# Design review: a minibinder against a Brevibacillus LysM protein

Target, a LysM domain-containing protein from Brevibacillus: MNYTVRAGDTLNSIAARFGVPVQELIRVNNIAYPYYIYVGQNLYIPVSTTPAPTSDVERRLTRVENRVDALRDDYTKLDDRVDRLETRMNRLEARVTRLERIVPAPPPTPTVRPTPRPTATPRPR

Starting minibinder, 92 residues: GKSVVEDRIVSARGTAEEAADRVESVVRELDEEYGVVAAEVHMQEAAGGMLEAEIESVEEVREAVERLVERRMEETGEETIHADFNVRLYSQ

The site combines the target's loop around G8 to T10, its helical residues L11, N12, V22 and I26, and its tyrosine-rich loop from Y33 to V39. The binder meets this surface with strands 1, 2 and 4 and the loop after strand 2.

All structures and binding effects described here are computed predictions, not measurements. Each candidate carries replacements in the binder and is compared with the current lead, initially the starting design.

## Strands 1 and 4 against the target's helices

The first candidate is D84S. On strand 4, D84 hydrogen-bonds to the side chains of target T10 and N12 and to the backbone of target L11 and N12. The calculation strongly disfavors the replacement and gives no reliable bound arrangement. A carboxylate suits the exposed backbone NH groups at the start of a helix, and short, neutral serine probably cannot sustain that network.

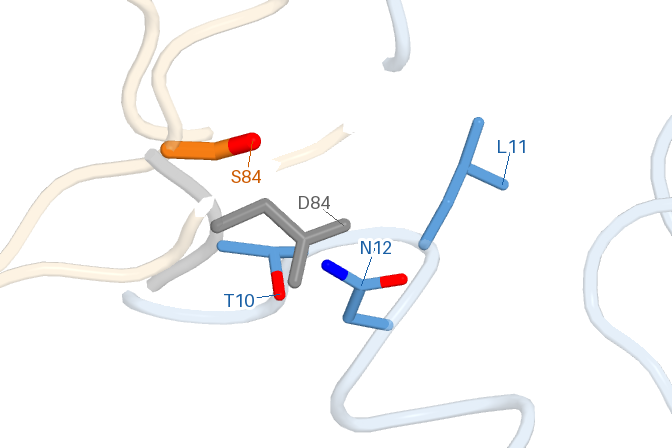
D84S beside target T10, L11 and N12, with the old side chain gray, the new one orange and target residues blue. Each close-up shows one of several predicted models, with close polar atoms joined by dashes; some don't hold up in repeat predictions, and the text doesn't count them.

I9D/D84S pairs that serine with a change on strand 1, where I9 rests against target I26 and Y35 and bonds through its backbone to target N12. The pair is strongly disfavored. The binder cannot be placed with confidence, and this candidate does not reveal what I9D contributes.

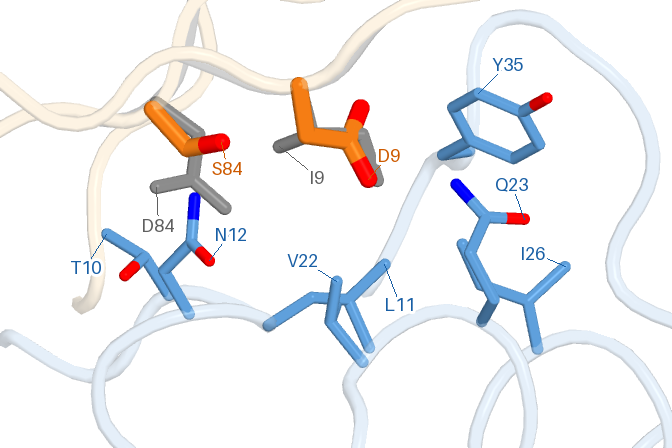
I9D/D84S on the earlier pose, near target T10, N12, I26 and Y35.

I9D alone changes the side chain facing target I26 and Y35 while retaining binder D84. It too is strongly disfavored, with no dependable complex. The likely cost is pressing a charge against a nonpolar surface while giving up isoleucine's packing.

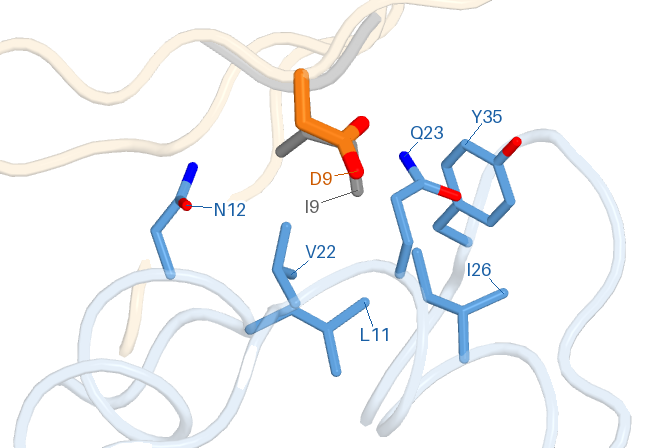
I9D on the earlier pose, facing target L11, V22, I26 and Y35.

In R8V/N86F, binder R8 has no lasting target contact. N86 lies against target P34 and Y35, bonding through its side chain to the P34 backbone and through its own backbone to target Y33. The calculation disfavors the candidate by a wide margin, and docking becomes uncertain. Loss of the amide is the more plausible cause, although the replacements are not separated.

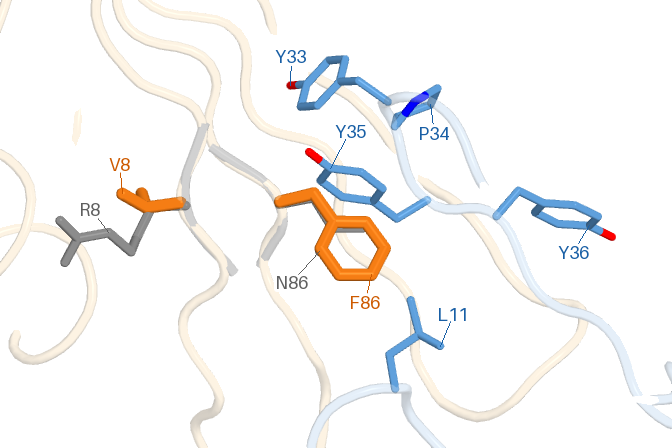
R8V/N86F on the earlier pose, with target L11 and Y33 to Y36.

D84M/V87L alters the aspartate bonded to target T10, L11 and N12, along with a valine that only grazes target Y33. The result is disfavored and lacks a well-defined binding mode. Methionine presumably cannot replace the carboxylate's hydrogen bonds, though the contacts do not explain why the penalty is milder than for D84S.

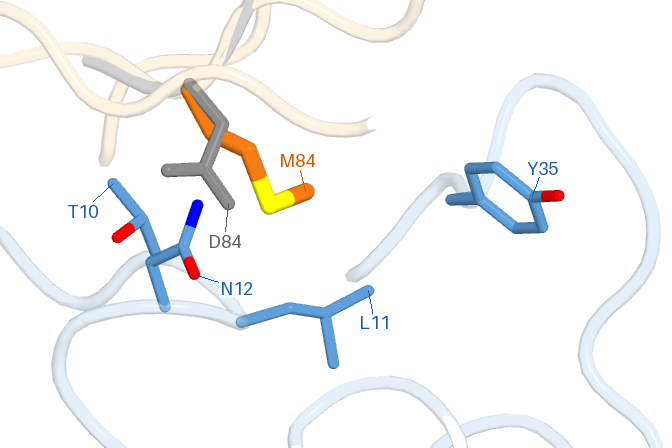
D84M on the earlier pose, near target T10, L11, N12 and Y35.

Next comes S11D/G49R. Binder S11 sits against target N12, while G49, in the binder's loop, has no regular partner. The calculation strongly favors this pair, which becomes the current lead. D11 still meets target N12, and R49 makes no persistent contact. Elsewhere, I9 gains packing with target L11 and V22, and N86 with target Y33. Better seating or altered electrostatics may be responsible, but neither replacement can be credited alone.

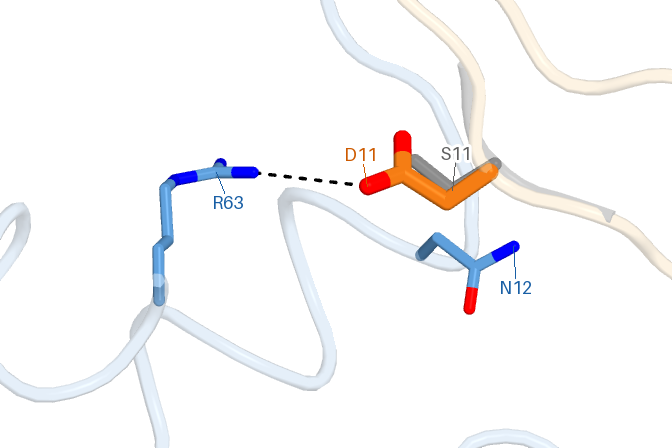
S11D with target N12 and R63, the old binder overlaid on the new pose.

## The binder's sheet and the target's Y33 to Y35 stretch

V41S/N86D changes a strand 2 valine that brushes target Y33, and the asparagine now nestled against target Y33, P34 and Y35. It is strongly disfavored, leaving no trustworthy pose. Aspartate's charged side chain cannot donate a hydrogen bond to the target P34 carbonyl, and serine may weaken the strand, so either could contribute.

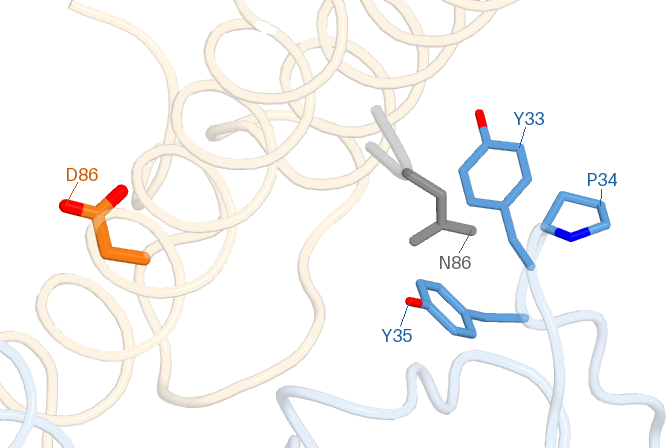
N86D on the earlier pose, beside target Y33, P34 and Y35.

I9D is then made in the current lead, where the isoleucine contacts target L11, V22, I26 and Y35. Again the calculation strongly disfavors it, and the binder's placement is unresolved. S11D/G49R evidently does not make this nonpolar patch receptive to a carboxylate.

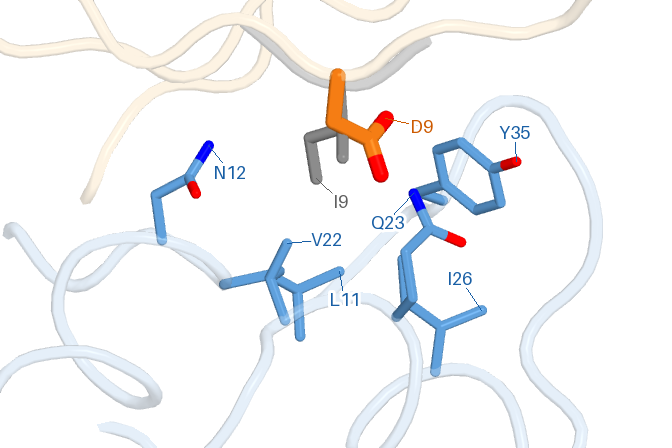
I9D on the earlier pose, among target L11, N12, V22, I26 and Y35.

D84S/N86Q changes two polar residues on strand 4, one bonded to target T10 through N12 and the other to target Y33 and P34. The combination is heavily disfavored and yields no convincing complex. Glutamine keeps an amide but may carry it too far out. However, D84S was damaging alone in the starting design and could account for the result.

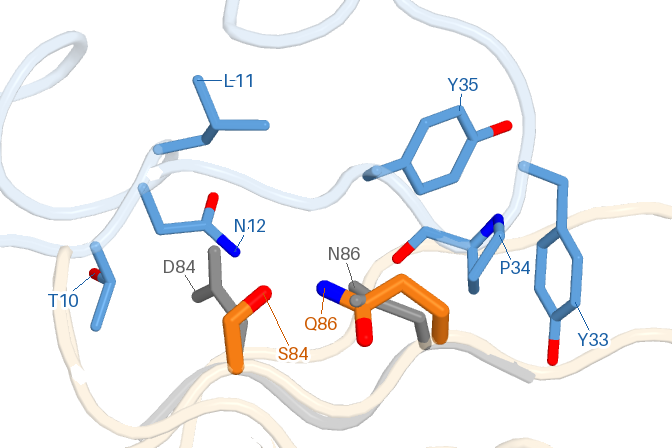
D84S/N86Q on the earlier pose, with target T10 to N12 and Y33 to Y35.

V10I enlarges a strand 1 residue that has only marginal contact with target N12. It is favored by the calculation and joins the current lead. I10 remains just as peripheral, so target contacts do not explain the gain. Improved packing within the binder is one possibility.

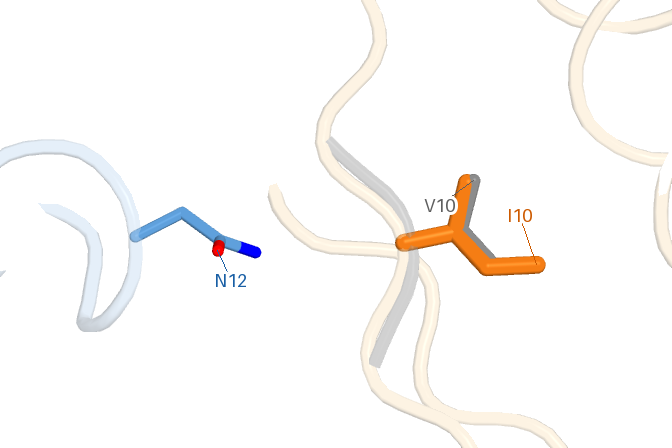
V10I near target N12, the old binder overlaid on the new pose.

## Along the target's tyrosine-rich loop

N86F, now by itself, replaces the amide that bonds to the target P34 backbone and fits against target Y33 and Y35. The calculation strongly disfavors it and settles on no clear binding geometry. The phenylalanine is therefore harmful without R8V, probably because it adds bulk and removes a hydrogen-bond donor.

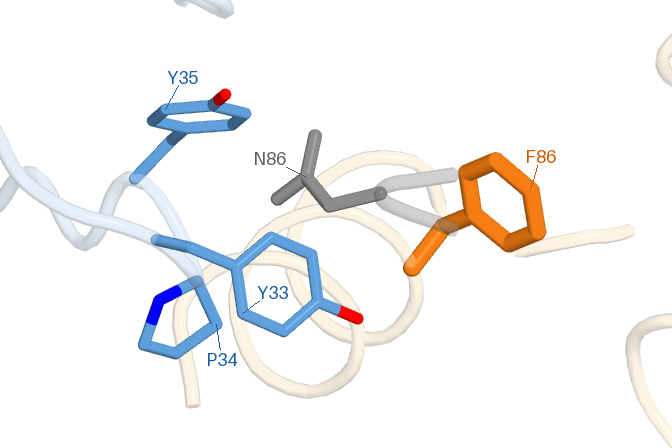
N86F on the earlier pose, against target Y33, P34 and Y35.

In Q44E/V87L, the strand 2 glutamine touches target Y36 and bonds to the target I37 backbone, while V87 skims target Y33. This candidate is strongly disfavored, and its pose is unreliable. Glutamate has nearly the same shape but brings a charge and lacks the donor group, which may break the backbone bond. A contribution from V87L cannot be excluded.

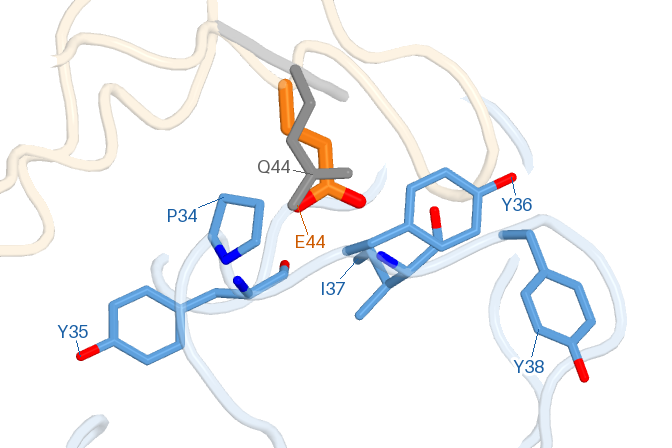
Q44E on the earlier pose, alongside target P34 to Y38.

R88Y replaces an arginine that lies against target Y33 and also bonds to it through the binder's backbone. The replacement is disfavored by a large margin, with no securely placed complex. A rigid ring may fit beside target Y33 less readily than arginine's flexible chain.

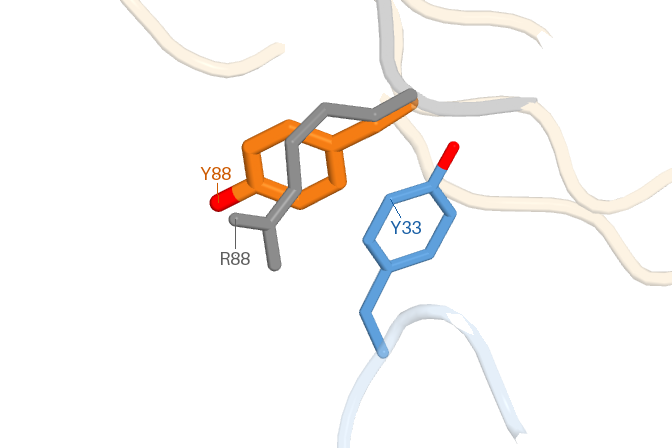
R88Y on the earlier pose, next to target Y33.

## Strand 1 and the rim of the interface

D11Q puts a neutral amide where aspartate contacts target N12. The calculation has no real preference, so the current lead keeps D11. Q11 maintains the contact, although the pose shifts. A negative charge appears unnecessary here.

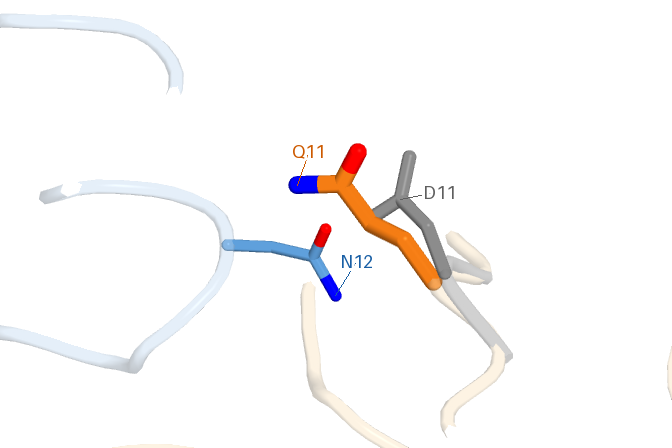
D11Q beside target N12, the old binder overlaid on the new pose.

V4N changes an early strand 1 residue with no consistent target contact. It is neither favored nor disfavored and is not carried forward. N4 also stays clear of the target. A bond from the I9 backbone to target N12, missing in the current lead, reappears without evident benefit.

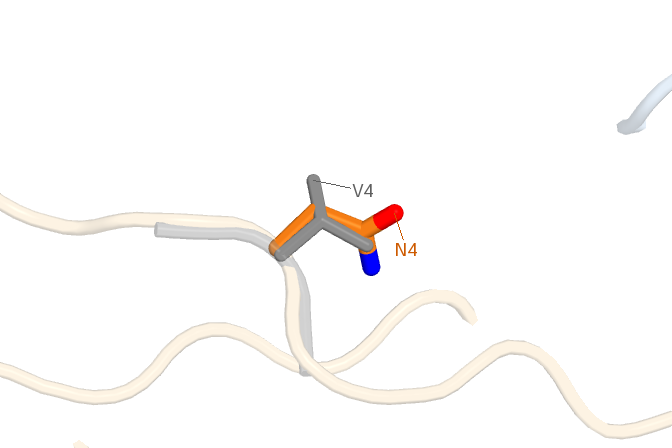
V4N with the old binder overlaid on the new pose and no target residue close enough to draw.

I10F/V41I enlarges two hydrophobic residues that lightly touch target N12 and Y33, respectively. The calculation favors the pair, and both enter the current lead. Their target contacts remain slight. The extra volume may support the binder's sheet from within, but the share due to each replacement is unknown.

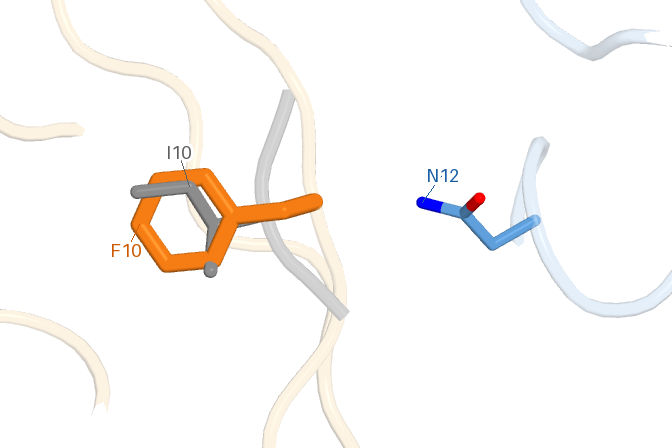
I10F near target N12, the old binder overlaid on the new pose.

I9F/E45F places aromatic rings at I9, which contacts target L11, V22, I26 and Y35, and at E45, which now only brushes target G8 and T10. It is strongly disfavored. Both phenylalanines retain those neighbors, but the backbones of binder E40, N86 and R88 lose their bonds to target Y33, while the E40 side chain gains one. The larger F9 may displace the sheet, though E45F could also play a part.

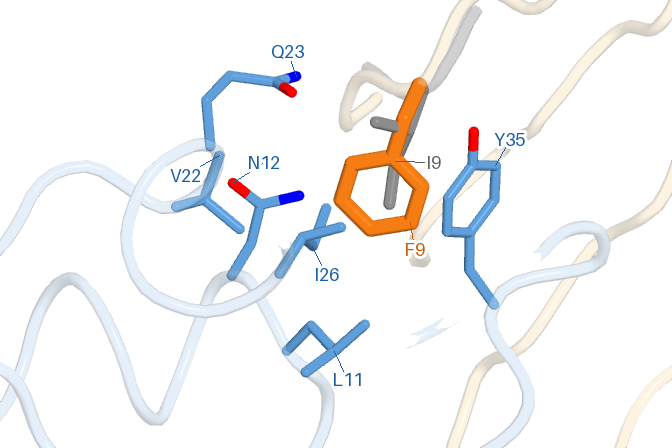
I9F with target L11, V22, I26 and Y35, the old binder overlaid on the new pose.

## Amides facing the target's backbone

Q44L substitutes a nonpolar side chain for the glutamine that meets target Y36 and the target I37 backbone. The calculation strongly disfavors it and gives no credible docking. As with the glutamate candidate, loss of the amide's hydrogen bond is a likely cause, and here the replacement is isolated.

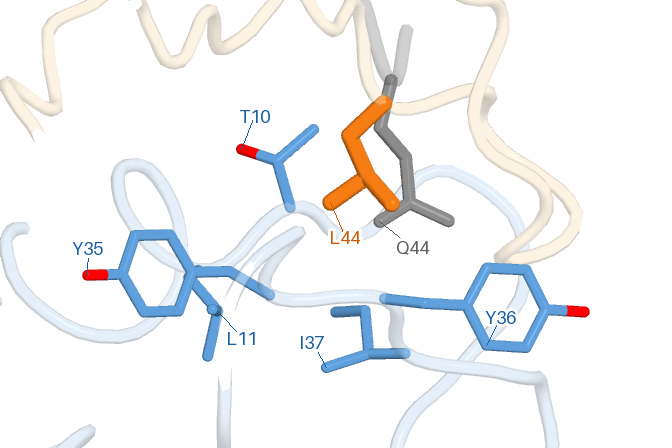
Q44L on the earlier pose, near target T10, L11 and Y35 to I37.

D7L/N86W changes an aspartate now resting on target Y33, together with the asparagine contacting target Y33 to Y35. The candidate is strongly disfavored, and its bound position is uncertain. Tryptophan is probably too large for asparagine's place, consistent with N86F, while the effect of D7L is unresolved.

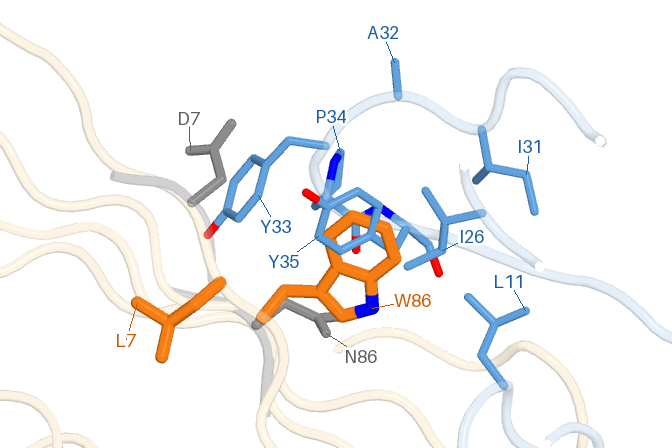
D7L/N86W on the earlier pose, with target L11, I26 and I31 to Y35.

## The interface as a whole

The best design carries V10F/S11D/V41I/G49R relative to the start, over which the calculation strongly favors it. Its interface is predicted with confidence.

Final sequence: GKSVVEDRIFDARGTAEEAADRVESVVRELDEEYGVVAAEIHMQEAAGRMLEAEIESVEEVREAVERLVERRMEETGEETIHADFNVRLYSQ

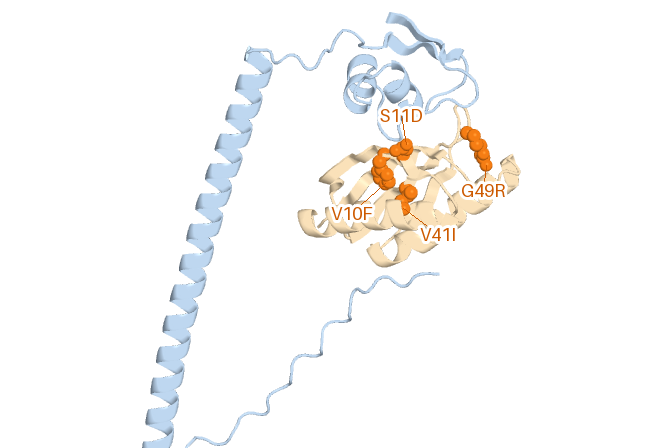
The final complex, with the target pale blue, the binder pale orange and side chains that differ from the start as orange spheres.

The predictions favor a hydrophobic anchor surrounded by closely fitted polar groups. Binder position 9 suits isoleucine against target L11, V22, I26 and Y35. Position 84 suits aspartate at target T10 to N12, while N86 and Q44 offer amides to the backbone of target P34 and I37. R88 is preferred over tyrosine beside target Y33. Binder E40, H42, A47, G48 and M50 also engage the tyrosine-rich loop, but their preferences are untested.

The favored changes lie around these contacts: larger hydrophobic residues at binder position 10, with F10 assessed only alongside I41, and the S11D/G49R pair. The predictions argue against aspartate at 9, serine at 84, leucine at 44 and bulky aromatics at 86, and they suggest caution with any change that pulls the binder's backbone away from target Y33.